How can a small protein grip an exposed strand edge? This site on cytokinin riboside 5'-monophosphate phosphoribohydrolase offers backbone groups that need hydrogen-bond partners, among a mixture of greasy and charged side chains and beside a long loop. A binder has to compensate for the water it displaces from all of them.

Target sequence: MNILVYCGANPGKDPLYAQAARDLGQWLARSGHRLVYGGGRTGLMGILADEVLDQGAEVYGVMPAFLKDKEIAHSGLSHLEIVETMAERKARMLALSDACLALPGGPGTLEEISEAISLARLGQSDRPCAFLNVADYYRPMQELFANMCQAGFLAQEDYERIFFIDDLADLDQILSNYQVRQVRSYDRLTDQ

Starting minibinder, 64 residues: GSSRMEKYLEEILEYFRDNGYEIEEVEDKEDNSTYYYIYEDGKEVYAIIVSKNGSSTIITIDNR

Co-folded model of the target and the binder:
């Protein structure tokens, strides 16, 4: 499967973040998956891509044209798309992928995984979305989604389709069992 | 050309020419795509596909 990973452009302060990126890269290769990512060479993004390539697995990148890296043709990427805008970059990364996973990152990572989640809720995507909870980094996020549900801004069934995992074996289970969300509003009334 | 994508494409192609690669340009009129096949010592090593996504241009680099 093609796994889209969102993560930080820096490695963060805890060495467990970089170790999780390396572990994920090894897991992707061992499991026969392919990495889809934003094409960056720094931080967790670079660590992850380098590890997948070092393991001999395929890496698909999507970059905007304004990042004038002439050596990109020697990157070793199996497939590289160069697009005009950041919005197109996000759309192409999703189009190439079967599932979305967030490693630790900043506001850009949050924006990206939140968009993927929103598209899945609206029936515009059939991609499972998960957070890899490295050193409890995403526990506050999980609590926020639970609060959204309790406060009535997120349906319980939608909350249950947003995954927080501690172990990559759980991702295998999610990928095997994931069912595409049925849009409930208008079409359900016509189906009876 | 005047667009960033056209300039970036020329920079990529110039990089390959300057490093001794041979380039074969083929236009697919049905897709409105242009293919640049990149050869090292007669072996195809890359393909560059210039295509459209709506009104936008995508440059794809495939490692062969």
């Amino acid at each position: 499967m093609n796994i889209l990973v969102y993560c930080g452009a820096n490695p963060g302060k805890d060495p467990l973040y970089a170790q999780a990126a390396r572990d994920l890269g090894q897991w992707l290769a061992r499991s026969g998956h392919r990495l889809v990512y934003g094409g960056g060479r720094t931080g967790l993004m670079g660590i992850l891509a380098d590890e997948v390539l070092d393991q001999g697995a395929e890496v698909y990148g999507v970059m905007p044209a304004f990042l004038k890296d002439k050596e990109i043709a020697h990157s070793g990427l199996s497939h590289l798309e160069i697009v005009e805008t950041m919005a197109e970059r996000k759309a192409r990364m999703l189009a190439l992928s079967d599932a979305c996973l967030a490693l630790p990152g900043g506001p850009g990572t949050l924006e990206e995984i939140s968009e993927a989640i929103s598209l899945a809720r609206l029936g515009q995507s059939d991609r499972p979305c998960a957070f890899l909870n490295v050193a409890d980094y995403y526990r506050p996020m999980q609590e926020l989604f639970a609060n959204m549900c309790q406060a009535g801004f997120l349906a319980q069934e939608d909350y249950e389709r947003i995954f927080f995992i501690d172990d990559l074996a759980d991702l295998d289970q999610i990928l095997s069992n994931y069912q595409v969300r049925q849009v409930r509003s208008y079409d359900r009334l016509t189906d009876q | 050309g005047s667009s960033r994508m056209e300039k970036y494409l020329e920079e990529i192609l110039e990089y390959f020419r300057d490093n001794g690669y041979e380039i074969e340009e083929v236009e697919d009129k049905e897709d409105n795509s242009t293919y640049y096949y990149i050869y090292e010592d007669g072996k195809e090593v890359y393909a560059i596909i210039v295509s459209k996504n709506g009104s936008s241009t995508i440059i794809t680099i495939d490692n062969r």

In the starting model, the binder's fourth strand pairs with the target, I59, I61 and N63 making backbone hydrogen bonds to target I82, L80 and S78. The binder's helix lies alongside, with M5 and Y8 against target I82, and Y15 and F16 against loop residues H74 and A73, respectively.

All structures and changes in binding here are computed predictions, and none has been checked by experiment. Each round is compared with the parent, the best design up to that point.

## Round 1

What does Y8->V do in the binder's helix?

Result: Predicted affinity rises, and this variant becomes the parent. Tyrosine touches target A65 and I82 and hydrogen-bonds to the D69 backbone, whereas valine keeps only I82. A compact hydrophobic group may fit this space more comfortably.

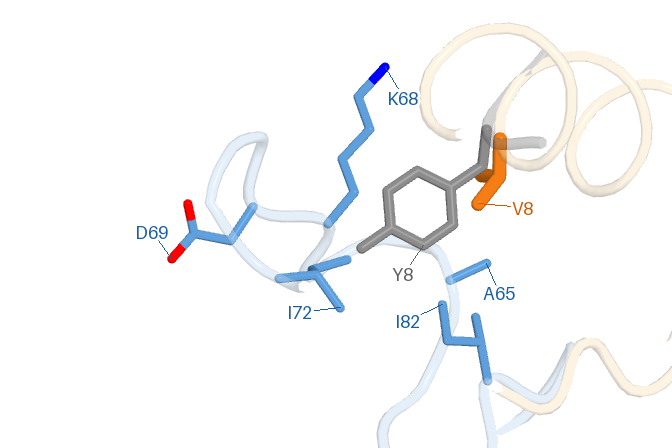
Y8->V near target A65, D69 and I82, with the old side chain gray, the new one orange and target residues blue. In every panel, a dashed line is a polar contact in that particular model; only those that persist from model to model count as bonds in the text.

## Round 2

How do Y15->Q, S55->F, I58->L and I59->A fare together?

Result: They are predicted to impair binding severely. The variant cannot be placed reliably, so its contacts are unknown. In the parent, Y15 meets target A73 and H74, I58 lies against E81, V83 and R92, and I59 pairs with I82. Disturbing helix and strand together may be too much.

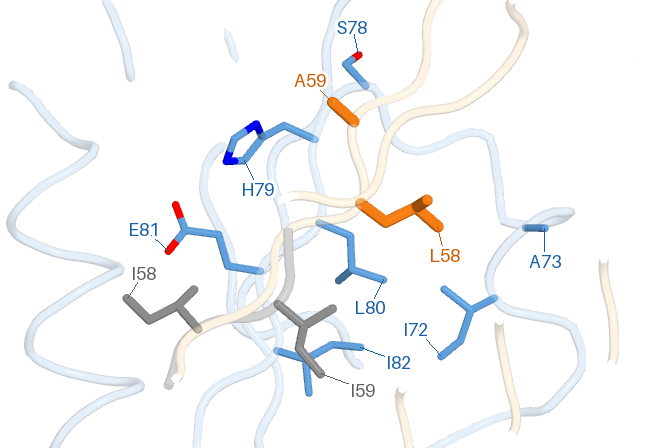
I58->L and I59->A overlaid on the parent's pose, near target L80, E81 and I82.

## Round 3

What follows from S2->K, E11->D, Y15->Q and I59->Q?

Result: Predicted affinity falls steeply, with no trustworthy bound arrangement. Shortening E11 could strain its salt bridge to target K68, and glutamine removes the ring lying on H74. This round and the previous one both alter binder positions 15 and 59, casting suspicion on them without isolating either.

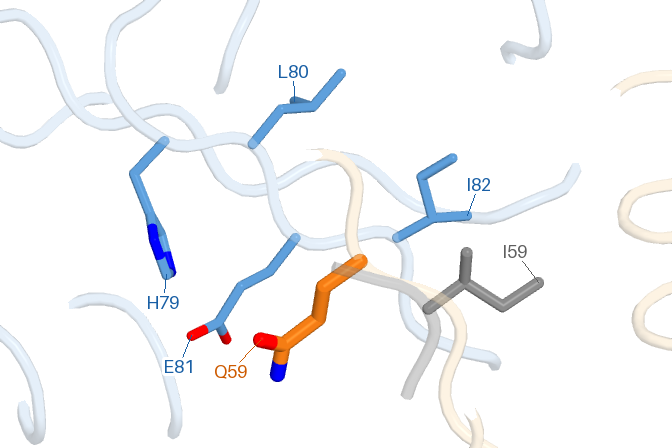
I59->Q overlaid on the parent's pose, beside target H79 through I82.

## Round 4

What happens with F16->A alone?

Result: The edit is expected to hurt. The helix's phenylalanine rests on target A73, while alanine makes no lasting contact. Binder I12 gains target I72, but the E11 salt bridge and Y15's packing on H74 disappear, suggesting that the large ring helps seat its neighbours.

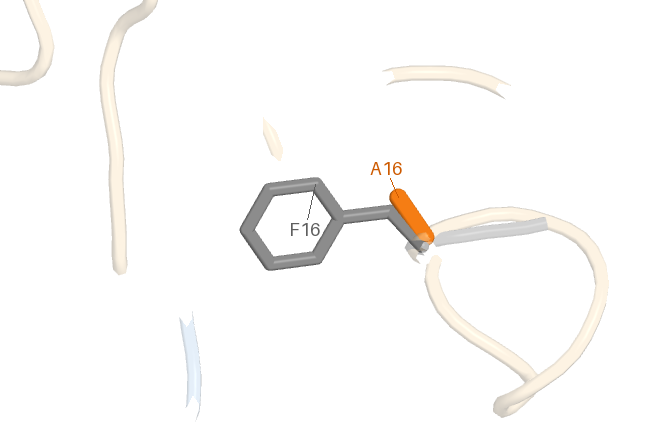
F16->A with the parent overlaid on the new pose and no target residue near enough to draw.

## Round 5

Does I59->V matter in the pairing strand?

Result: Predicted affinity is about the same, so the parent stays. The backbone bond to target I82 survives, and binder Y46 gains contact with H74. Valine, like isoleucine, is beta-branched and suits a strand, which may explain the tolerance.

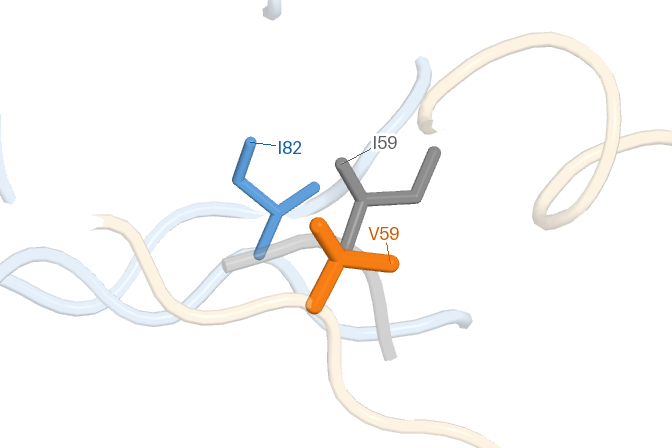
I59->V beside target I82.

## Round 6

What comes of M5->G, E11->V, I61->T and D62->E?

Result: A large loss of binding is predicted, and the binder's placement becomes uncertain. Glycine removes the side chain covering target I82, V83 and E84, valine cannot form the salt bridge to K68, and threonine offers L80 less hydrophobic surface. Any of these could contribute.

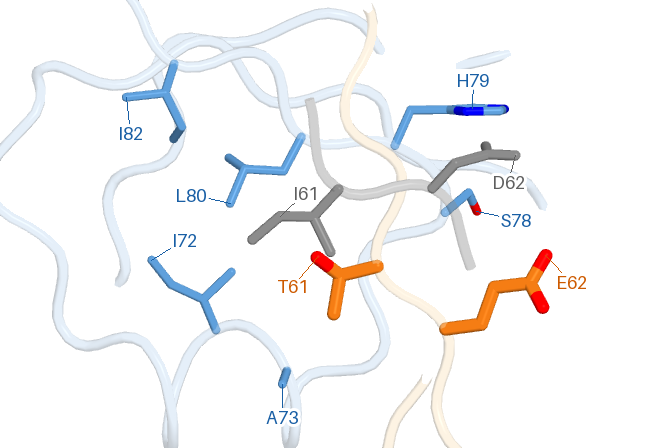
I61->T and D62->E near target S78, H79 and L80.

## Round 7

How does the strand respond to I61->R and D62->N?

Result: The pair is predicted to impair binding. Arginine leaves target L80 for G76 and S78, and N62 has no stable contact. The binder shifts, gaining helix contacts but losing those from T57 to target E84 and from I58 to V83 and R92. A long, charged residue at 61 may pull the strand out of alignment.

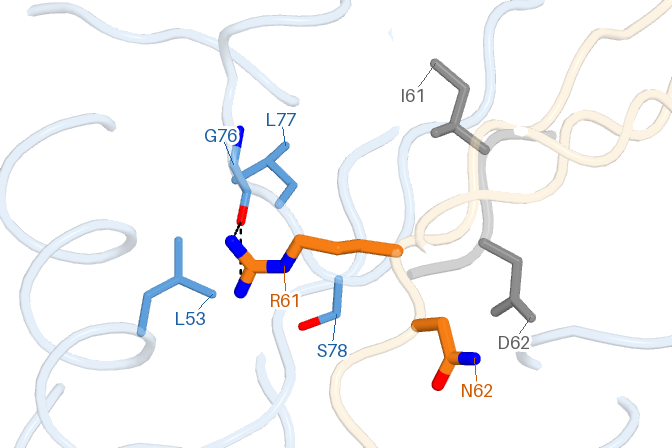
I61->R and D62->N near target G76, L77 and S78, with the parent overlaid on the new pose.

## Round 8

What about F16->L, I61->L, D62->E and N63->D?

Result: Predicted affinity falls sharply. The backbone bonds to target L80 and S78 persist, and E62 gains a hydrogen bond to H79. However, binder positions 15, 16 and 61 lose their packing on H74, A73 and L80, respectively. Strand pairing alone seems insufficient.

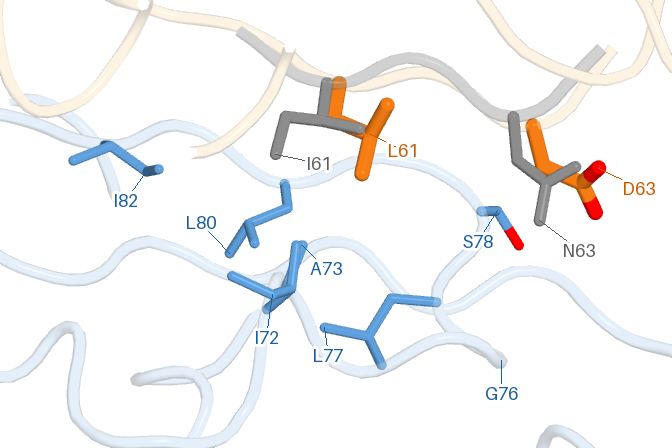
I61->L and N63->D near target A73, S78 and L80.

## Round 9

Where do I49->T and N63->K lead?

Result: They are predicted to improve binding, and both are carried forward. Lysine keeps the backbone bond and packing at target S78, and its longer chain also reaches G76. Binder D62 gains a hydrogen bond to H79, while I58 loses R92 and T60 loses H79. Position 49 has no lasting target contact, so lysine is the likelier cause, though it is not tested alone.

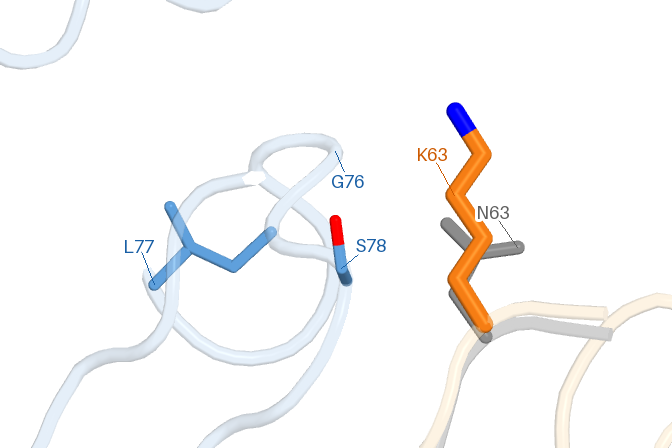
N63->K beside target G76, L77 and S78.

## Round 10

What is the effect of M5->Y, S56->Y, T60->V and I61->W?

Result: The set is expected to hurt badly, and no dependable complex emerges. Bulky rings replace side chains that meet target I82, E88 and L80, so crowding along the paired strands is plausible.

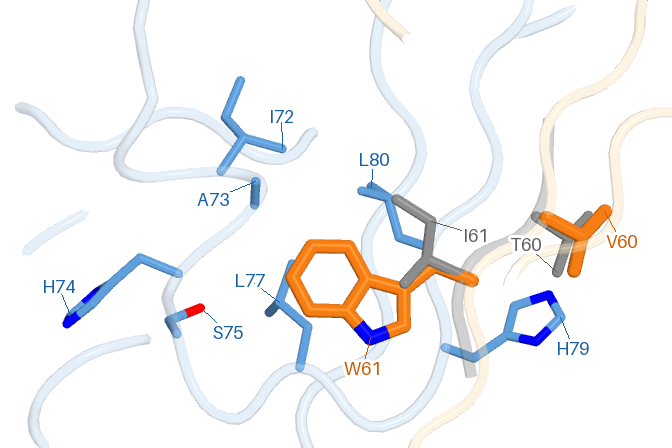
I61->W and T60->V near target A73, H79 and L80.

## Round 11

What does T60->I bring to the fourth strand?

Result: Predicted binding hardly moves, and the edit is not kept. Threonine only grazes target H79, L80 and E81, while isoleucine settles against E81. Extra hydrocarbon beside a charged residue apparently earns little.

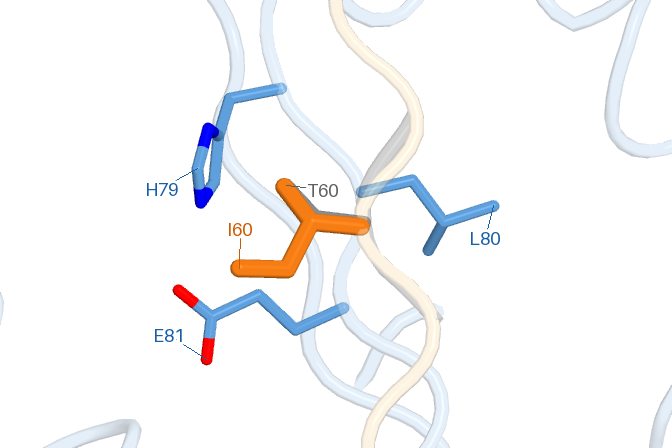
T60->I beside target H79, L80 and E81.

## Round 12

Does the charge reversal E40->K register?

Result: Predicted affinity holds roughly level, and the parent stays. Neither side chain on the binder's second strand makes a lasting target contact.

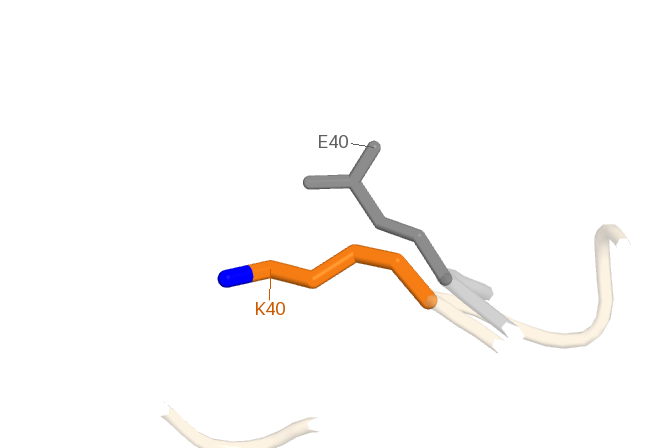
E40->K, with no target residue close enough to show.

## Round 13

How do S56->K, T57->N, D62->N and K63->S compare with the parent?

Result: Predicted affinity falls. N57 and N62 preserve the hydrogen bonds to target E84 and H79. K56 trades a hydrogen bond to E88 for packing on E84 and E88, and S63 keeps its backbone bond but loses packing on G76 and S78. Either change might account for the decline.

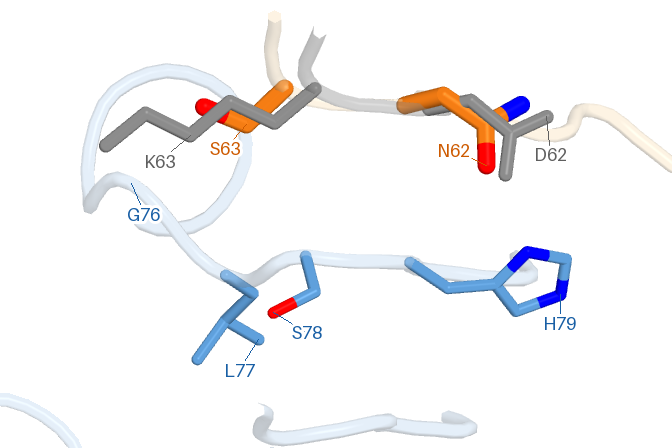
K63->S and D62->N beside target G76 through H79.

## Round 14

What do F16->Y and E22->T change?

Result: Little difference in binding is predicted, and neither edit is adopted here. Tyrosine adds a hydrogen bond to the target A73 backbone, but binder I61 loses contact with A73, perhaps offsetting it. Position 22 has no steady partner on the target.

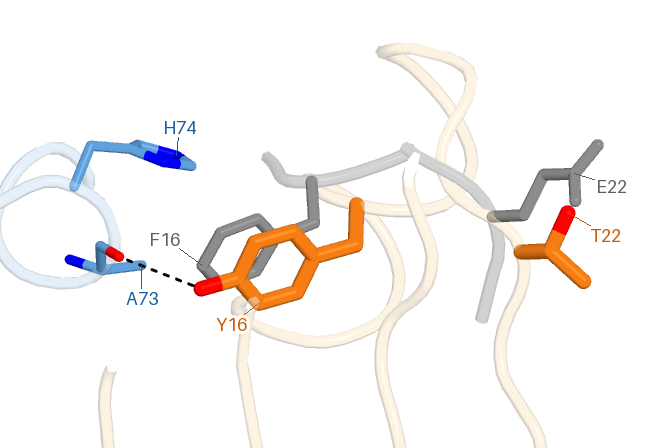
F16->Y and E22->T, with target A73 and H74.

## Round 15

What does D31->K do in a binder loop?

Result: It is expected to be about neutral, so the parent stands. Neither residue engages the target. New contacts elsewhere, from binder S2 to target E84 and from I58 to R92, bring no clear benefit.

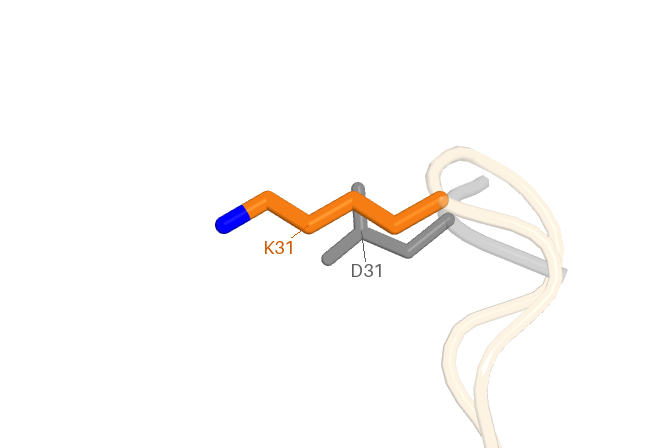
D31->K, with no target residue within drawing range.

## Round 16

How do D62->K and K63->M play out?

Result: These edits are predicted to impair binding. K62 loses the hydrogen bond to target H79, probably because lysine cannot accept one as aspartate can. M63 retains G76 and the backbone bond to S78 but no longer packs against S78. Binder T60 gains contacts, while I12 loses target A73.

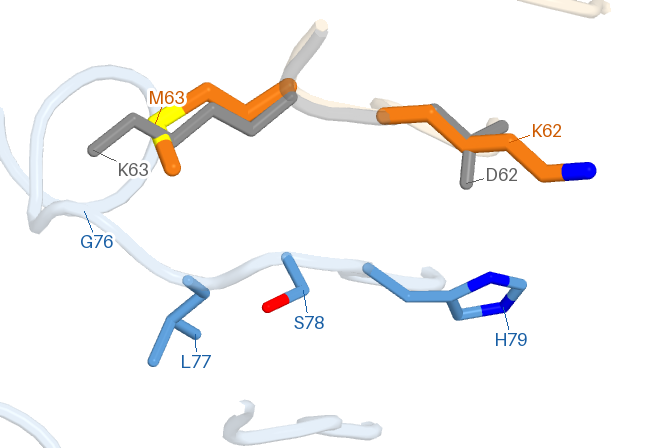
K63->M and D62->K near target G76, S78 and H79.

## Round 17

What happens with V8->I, T34->I, D62->T and K63->A?

Result: Predicted affinity falls a long way. Position 8 moves from target I82 to A65, T62 loses the H79 hydrogen bond, and A63 no longer reaches G76. Binder I12 and I61 lose target A73, although Y15 gains it. Several modest losses may be adding up.

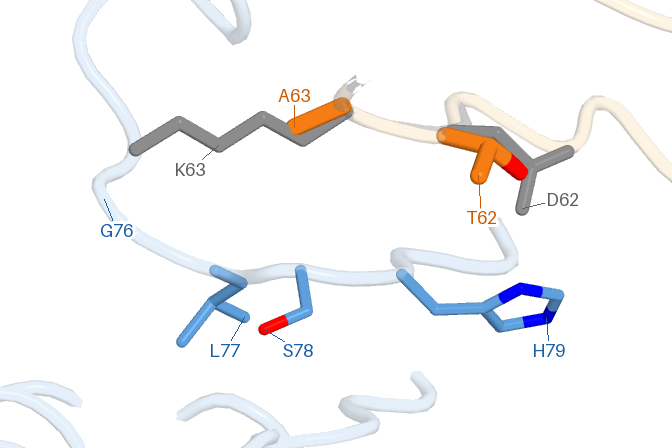
K63->A and D62->T near target G76, S78 and H79.

## Round 18

What do E11->Q, F16->Y, I48->V and S56->T do together?

Result: The combination is expected to help, and all four edits are kept. Q11 exchanges contact with target K70 for a hydrogen bond to the D69 backbone, while Y16 both rests on A73 and bonds to its backbone. Binder I12, Y15 and I58 gain target I72, A73 and R92, respectively.

In exchange, T56 loses the hydrogen bond to target E88, I61 its packing on A73 and L80, and K63 its contact with G76. Position 48 makes no lasting contact. Better seating of the helix on the loop may outweigh the losses, but no single edit can take credit, and F16->Y brings no clear gain alongside E22->T in round 14.

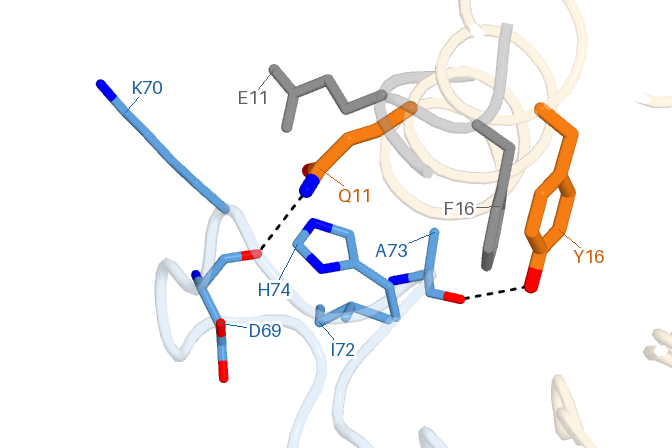
E11->Q and F16->Y near target D69, K70, I72, A73 and H74.

## What the target favors

The best design comes from round 18 and carries Y8->V, E11->Q, F16->Y, I48->V, I49->T, S56->T and N63->K. Its predicted binding is far better than that of the starting design.

Final sequence: GSSRMEKVLEQILEYYRDNGYEIEEVEDKEDNSTYYYIYEDGKEVYAVTVSKNGSTTIITIDKR

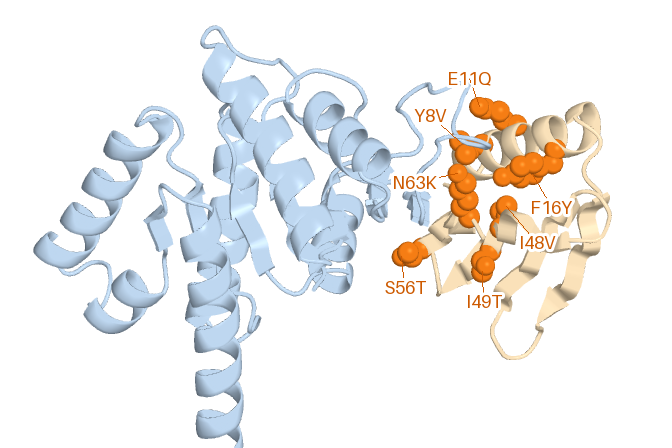
The final complex, with the target pale blue, the binder pale orange and side chains that differ from the start as orange spheres.

The predictions favor a binder strand whose positions 59, 61 and 63 pair with target I82, L80 and S78. The preferred side chains are isoleucine or valine at 59, isoleucine at 58 and 61, a hydrogen-bond partner for target H79 such as aspartate at 62, and lysine at 63, though most of these preferences rest on combined edits.

On the helix, they favor methionine at 5 and compact valine at 8 over target I82, aromatic rings at 15 and 16 against A73 and H74, and a polar group at 11 that reaches the loop. They argue against stripping those rings, or putting charged or very bulky residues at 61, and they show little to gain from reversing charges away from the interface.